# Designing a minibinder for an arginine repressor

The target is the arginine repressor from Calditrichota, possibly a single domain of it.

Target sequence: MSKKRERQYTIKKIVQEEQIANQAQLLERLQQSGFKVTQATLSRDLQEMGIVRVRTSSGFRYMISEEEGTHSFTRIVSMEILSIDANESVVLVKTLTGRAKGVAIFIDRLEHPHILGTVAGESAVIVVPDSVKNIAQIKQDLESIVAT

Starting binder sequence: SLVDVYDDGDRRYFFVPLEFDDRRYLVHGLFTPDGEAGNASFIARIADRIGLSDDEFDRFVAENRDALEEAHAIVDASDENVEFDVIPLPLRRR

Modelled complex:
């Protein structure tokens, strides 16, 4: 039996028999069983084995999923942005009410070379360009980033 | 720190800047009570969404070790599940 198969068999037994709530606990338990694994290797093992973290009445627990998980990729910020518009001076990003601050922070973290900064209201973000010449590029880049 | 956690009064979220082969990525993670059950395989799922081969995975993790370990610790310790996107970014600003 290969080292990988022995490791994954041990992971299976631990997860089935013990309350393992996170990867740090599983790493510690594996080390006690004589396995030296990196965080990255363990992450891949858990994905291959279909192990998921489930909330139970006593807290989180790792469990082997008997069904293939279906994951719908949805860009978080695209769900909150209603439109991206521009005039001669600024780019205006309209958002769900109460989400403009979070969207503005997201835009700031993109570190776009032509965005000087953002200002958020309740339902809109004003995106301030470094030059009005770059407004069209900023609008296009933001649209491309939030498209699914 | 390499990972910024935000609380805007409505939601809690974090950002992880990553680089690989001259491309930039931003992980945008959202804490949710009904979040995806992929928390157990967070690093592997990031690599999958970037489209890394098995040969590229170890190099990706090594080149982004500190950021990925910090992000994983946040996810691993959380009382909430985490949903996330991986956003490819434009060319490096500098």
């Amino acid at each position: 039996m290969s080292k990988k198969r022995e490791r994954q068999y041990t992971i299976k037994k631990i997860v089935q028999e013990e309350q393992i709530a996170n990867q740090a606990q599983l790493l510690e338990r594996l080390q006690q069983s004589g396995f030296k694994v990196t965080q990255a290797t363990l992450s891949r093992d858990l994905q291959e084995m279909g192990i998921v973290r489930v909330r139970t009445s006593s807290g989180f627990r790792y469990m082997i999923s008997e069904e293939e998980g279906t994951h719908s990729f949805t860009r978080i910020v695209s769900m909150e942005i209603l439109s991206i518009d521009a005039n001669e001076s600024v780019v205006l990003v309209k958002t769900l009410t109460g989400r403009a601050k979070g969207v503005a922070i997201f835009i700031d973290r993109l570190e776009h070379p032509h965005i000087l900064g953002t200002v958020a209201g309740e339902s809109a973000v004003i995106v301030v360009p470094d030059s009005v010449k770059n407004i069209a590029q900023i609008k296009q880049d933001l649209e491309s980033i939030v498209a699914t | 720190s390499l990972v910024d956690v935000y609380d805007d009064g409505d939601r809690r979220y974090f950002f992880v800047p990553l680089e690989f082969d001259d491309r930039r990525y931003l992980v945008h993670g959202l804490f949710t009570p009904d979040g995806e059950a992929g928390n157990a395989s967070f690093i592997a799922r990031i690599a999958d969404r970037i489209g890394l081969s098995d040969d590229e995975f170890d190099r990706f993790v090594a080149e982004n070790r500190d950021a990925l370990e910090e992000a994983h610790a946040i996810v691993d310790a959380s009382d909430e599940n985490v949903e996330f996107d991986v956003i490819p970014l434009p060319l490096r600003r500098r």

All structures and binding outcomes here are predicted from models of the complex rather than measured.

## 1. L30K

What happens when L30K puts a lysine in the binder's third strand?

Predicted affinity falls, and the starting design remains the baseline. Binder L30 only grazes target I76, and with lysine the binder cannot be placed reliably, so the new contacts are unknown. A charged side chain may be a poor neighbour for the nonpolar isoleucine.

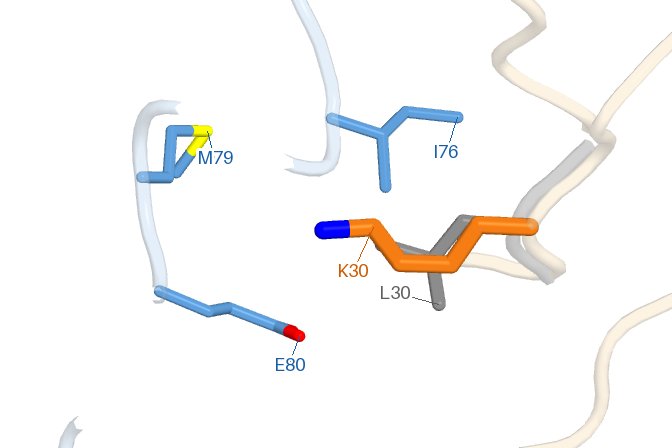
Binder mutation L30K, with the old side chain in gray, the new one in orange, and target I76, M79 and E80 in blue. Here and below, any dashes link polar atoms that lie close in one sampled model; only those that persist from model to model count as bonds in the text.

## 2. Y13R/H72N

How does the binder fare with Y13R in strand 2 and H72N in helix 2?

The modelled interface improves, and this variant becomes the baseline. Where Y13 made only glancing contacts, R13 forms a salt bridge with target E80 and rests against target G102, despite the nearby positive charge of target R99. Binder N72 keeps the hydrogen bond to target Q23 but gives up histidine's packing against Q23 and Q39.

Binder D8 and R11 lose their salt bridges to target R99 and E80, respectively. R13 may be a better-placed partner for that glutamate, but neither mutation is tested alone.

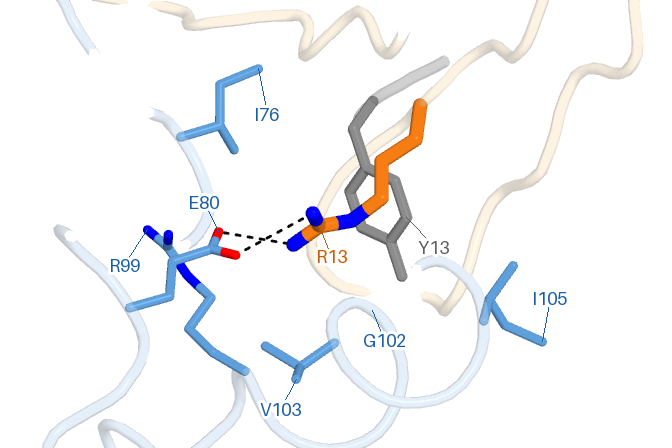
Binder mutation Y13R among target I76, E80, R99, G102, V103 and I105.

## 3. Y6R/N39R

What do two arginines, Y6R in strand 1 and N39R in a loop, do?

Predicted affinity stays about the same, so the baseline is kept. Binder R6 leans on target I105 as tyrosine did, but sits near the similarly charged target R109. Binder R39, like the asparagine before it, only skims the target. Elsewhere, gains and losses may cancel: binder R45 gains a hydrogen bond, for example, while binder S41 loses one.

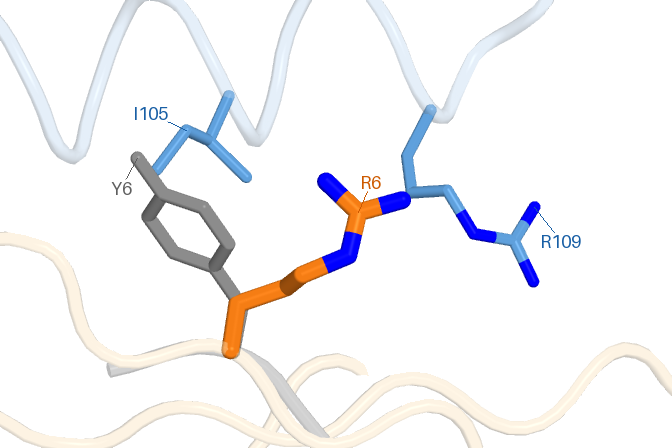
Binder mutation Y6R beside target I105 and R109.

## 4. F57W

What follows from enlarging an aromatic ring in helix 2 with F57W?

The modelled interface is essentially unchanged, and the baseline retains F57. Both rings lie against A40 and R44 on a target helix. There appears to be room for tryptophan, but its extra surface finds no new partner.

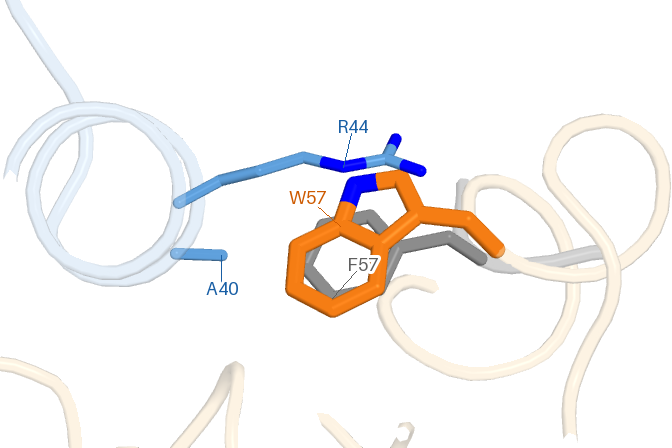
Binder mutation F57W next to target A40 and R44.

## 5. L30Y

How does strand 3 respond to the aromatic substitution L30Y?

The mutation is computed to be unfavorable and is dropped. In this baseline, binder L30 sits against target I76, and tyrosine does too. However, binder D8, A40 and N81 lose their packing with target K101, V52 and F60, respectively. The larger ring may shift the binder. Together with L30K, this suggests that a moderately sized, nonpolar side chain suits the site.

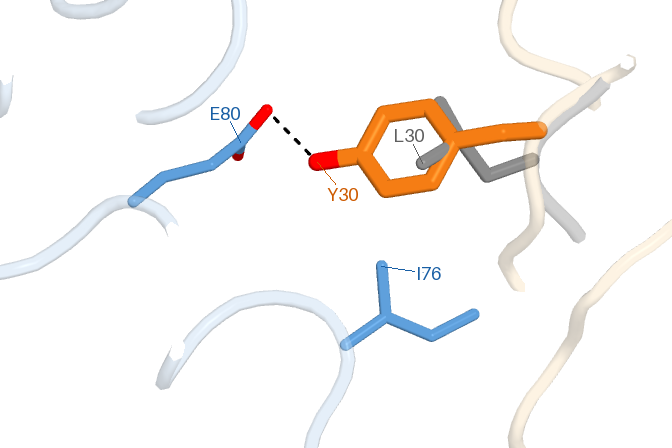
Binder mutation L30Y with target I76 and E80.

## 6. F15W/D54W

What is the effect of F15W in strand 2 together with D54W in helix 2?

The modelled interface deteriorates, leaving the baseline as it is. Binder F15 nestles among target I105, F106 and R109, whereas W15 has no consistent partner. Binder W54 still touches target R44 but cannot form the aspartate's salt bridge. Either loss could explain the result, which a new hydrogen bond from binder N81 to target R53 does not rescue.

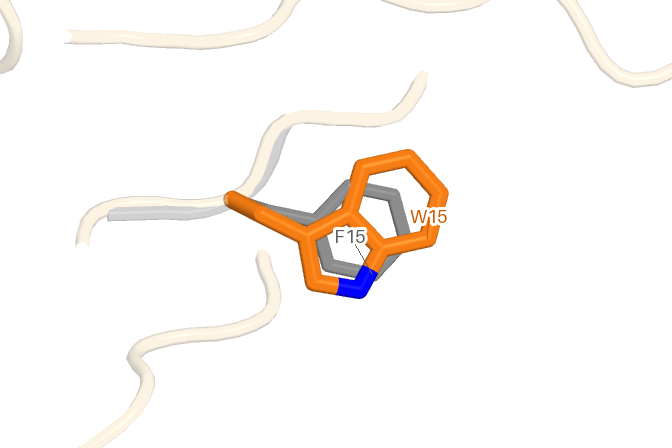
Binder mutation F15W, with the old binder laid onto the new pose and no target residue near enough to draw.

## 7. S41A/L89M

How do the loop mutations S41A and L89M affect the design?

Predicted affinity rises, and both join the baseline. Binder A41 preserves serine's contacts with target L46 and Q47 and its backbone hydrogen bond to target S43, so the hydroxyl seems dispensable. Binder M89 keeps leucine's contact with target L110 and also reaches E111.

Binder P90 now meets target L110 and H112, and binder L26 meets target F106. The longer, flexible methionine may help this region settle, though its contribution cannot be separated from the alanine's.

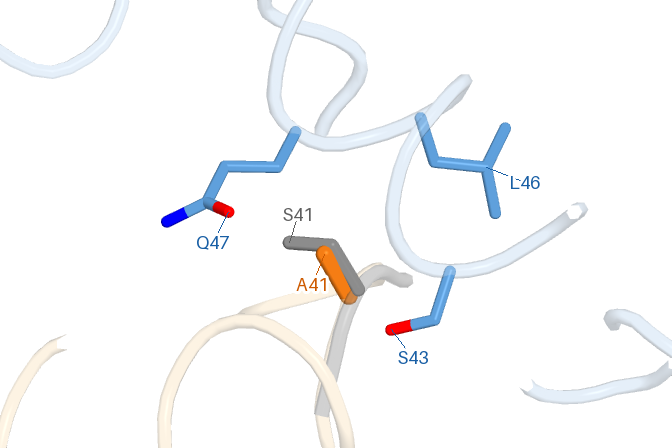
Binder mutation S41A beside target S43, L46 and Q47.

## 8. L26Y/A44V

What comes of pairing L26Y in strand 3 with A44V in helix 1?

Predicted affinity falls sharply, and the variant is discarded. In the baseline, binder L26 fits against target F106, R109 and L110. Binder A44 lies against target S43 and Q47, with a backbone hydrogen bond to S43. The variant yields no trustworthy arrangement of the complex. An aromatic ring or a branched valine could crowd these close fits, but either mutation might be responsible.

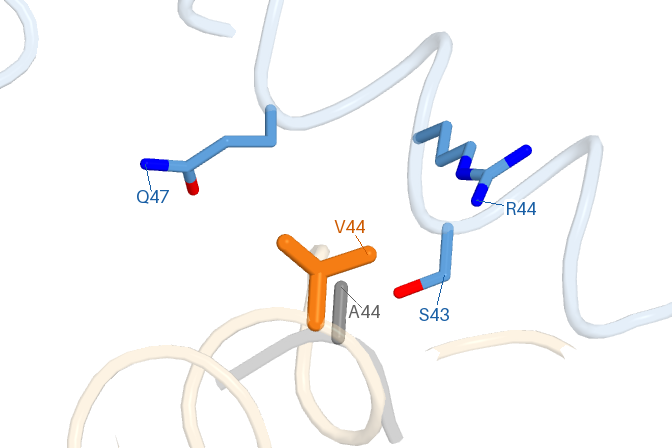
Binder mutation A44V with target S43, R44 and Q47.

## 9. A41I/D85N

Where do A41I in a loop and D85N in strand 4 take the design?

The pair is computed to be strongly unfavorable, so the baseline stands. Binder A41 had hydrogen-bonded through its backbone to target S43 while touching L46 and Q47, and binder D85 had rested on target R75. The new complex is too uncertain for its contacts to be read. Isoleucine may be too bulky where serine and alanine fit, and removing a negative charge near arginine may also matter.

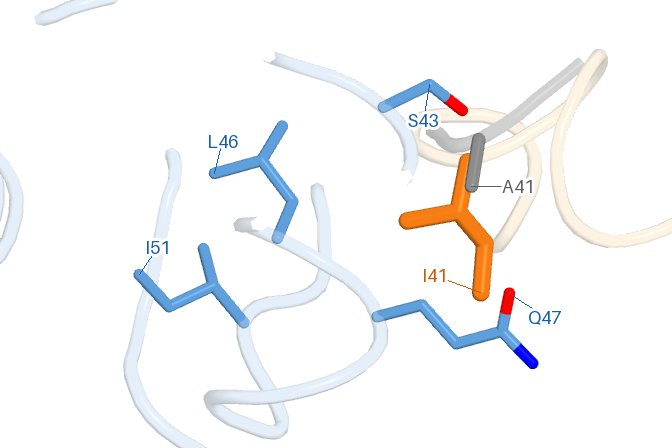
Binder mutation A41I among target S43, L46, Q47 and I51.

## 10. R49N/D85S

What happens when R49N in helix 1 and D85S in strand 4 each remove a charge?

The modelled interface deteriorates, and neither mutation is kept. Binder R49 lies against target F73, which N49 only brushes. Binder S85 likewise trades aspartate's packing with target R75 for faint contacts. Binder L26 and P90 also lose the contacts gained in variant 7. Both replacements are shorter, so lost reach is a plausible cause.

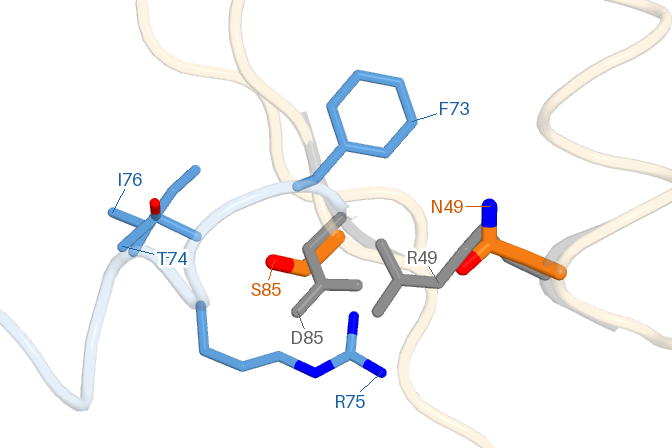
Binder mutations R49N/D85S near target F73, T74, R75 and I76.

## 11. P17H/R45W

How does P17H in strand 2 combine with R45W in helix 1?

The combination is computed to be favorable and becomes the baseline. Binder P17 had no lasting contact, but H17 touches target E111 and hydrogen-bonds both to it and to the backbone of target R109. Binder W45 keeps arginine's contact with target F73 and adds packing against Q47. A salt bridge also appears between binder D58 and target R44. Histidine's polar nitrogens and tryptophan's broad face may both contribute.

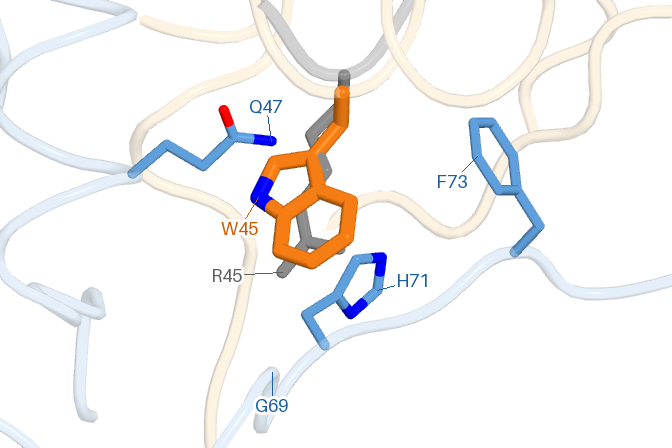
Binder mutation R45W with target Q47, G69, H71 and F73.

## 12. A40L

What does lengthening a binder loop side chain with A40L do?

Predicted affinity falls, so alanine stays. Binder A40 tucks against target I51, V52 and Y62. Leucine keeps the Y62 contact and the backbone hydrogen bond to target Q23, but exchanges I51 and V52 for target R53. It may be too large to sit in the nonpolar spot that alanine occupies.

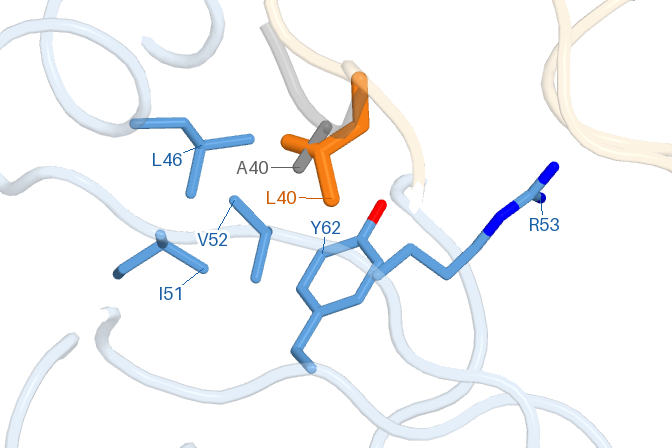
Binder mutation A40L among target L46, I51, V52, R53 and Y62.

## 13. W45R/D85Q

What if W45R restores arginine in helix 1 while D85Q alters strand 4?

This variant is computed to be unfavorable and is set aside. Binder W45 spans target Q47 and F73, while R45 merely grazes Q47. Binder Q85 replaces aspartate's now faint contacts with packing against target I76. Losing the tryptophan surface would fit with variant 11, but every variant that replaces D85 also fares worse, so the cause remains open.

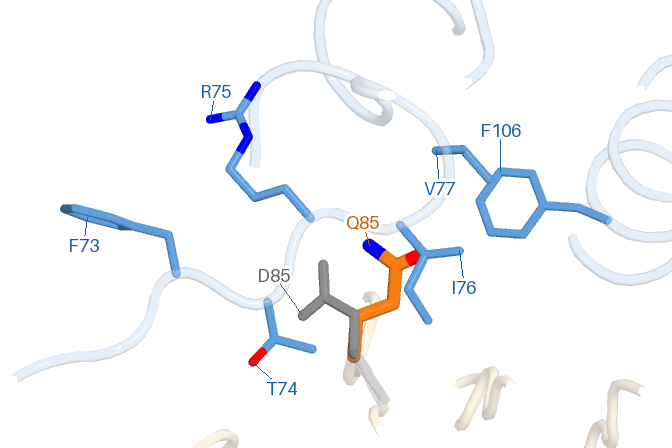
Binder mutation D85Q near target F73, T74, R75, I76, V77 and F106.

## 14. F57Y

How does adding a ring hydroxyl in helix 2 with F57Y play out?

The modelled interface improves, giving a new baseline. Binder Y57 retains the ring's contacts with target A40 and R44 and adds a hydrogen bond to the backbone of target A40. The gain comes even though binder D58 loses its salt bridge to target R44. Since the larger tryptophan made little difference, the hydroxyl's bond is a likelier explanation than size.

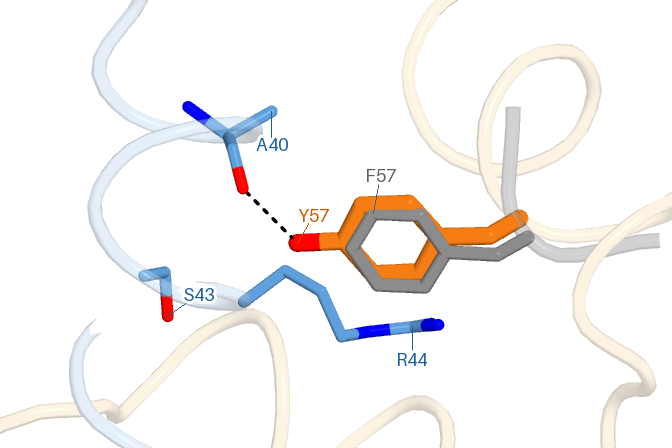
Binder mutation F57Y beside target A40, S43 and R44.

## 15. Y6H/E36D

What results from Y6H in strand 1 and E36D in a loop?

Predicted affinity holds roughly level, and the baseline is retained. Binder H6 touches target I105, as tyrosine and arginine do. Binder D36 keeps glutamate's hydrogen bond with target R55, which joins the two backbones and so probably depends little on side-chain length. A new hydrogen bond from binder R93 to target H114 brings no evident benefit.

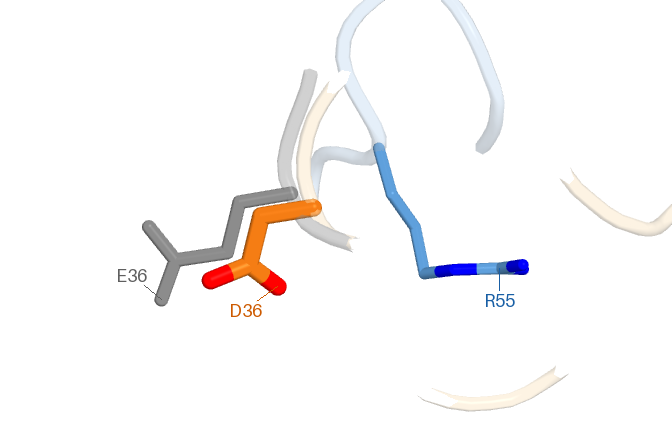
Binder mutation E36D next to target R55.

## The resulting design

Variant 14 is the best overall. It carries Y13R/P17H/S41A/R45W/F57Y/H72N/L89M, and its interface is modelled with confidence and predicted to be far better than the starting one.

Final binder sequence: SLVDVYDDGDRRRFFVHLEFDDRRYLVHGLFTPDGEAGNAAFIAWIADRIGLSDDEYDRFVAENRDALEEANAIVDASDENVEFDVIPMPLRRR

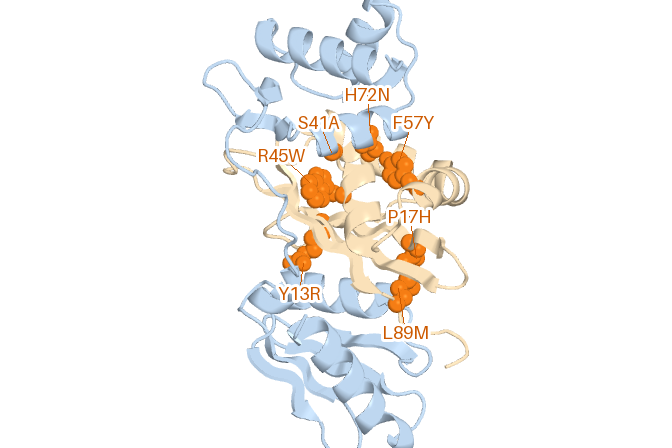
The whole final complex, with the target in pale blue, the binder in pale orange, and side chains that differ from the start as orange spheres.

## What this target wants from a binder

Along target I105 to H112, the predictions favor nonpolar packing from binder F15, L26 and M89, with hydrogen bonding from H17. Charges complement the surroundings: binder D4, D10 and R13 pair with target R109, R99 and E80, respectively. Against target I76, leucine is preferred to lysine or tyrosine at binder position 30.

Around target A40 to V52, the models favor small side chains at binder positions 40, 41 and 44, whose backbones hydrogen-bond to the target. They also favor an acidic D54 opposite target R44, a hydrogen-bonding Y57, and a broad W45 spanning target Q47 and F73.

The predictions argue against adding bulk at binder positions 15, 26, 30, 40, 41 and 44, and against replacing binder R49, D54 or D85, while positions 6 and 36 appear tolerant. Only positions 30, 40 and 57 are tested by single mutations, so the other preferences are less certain.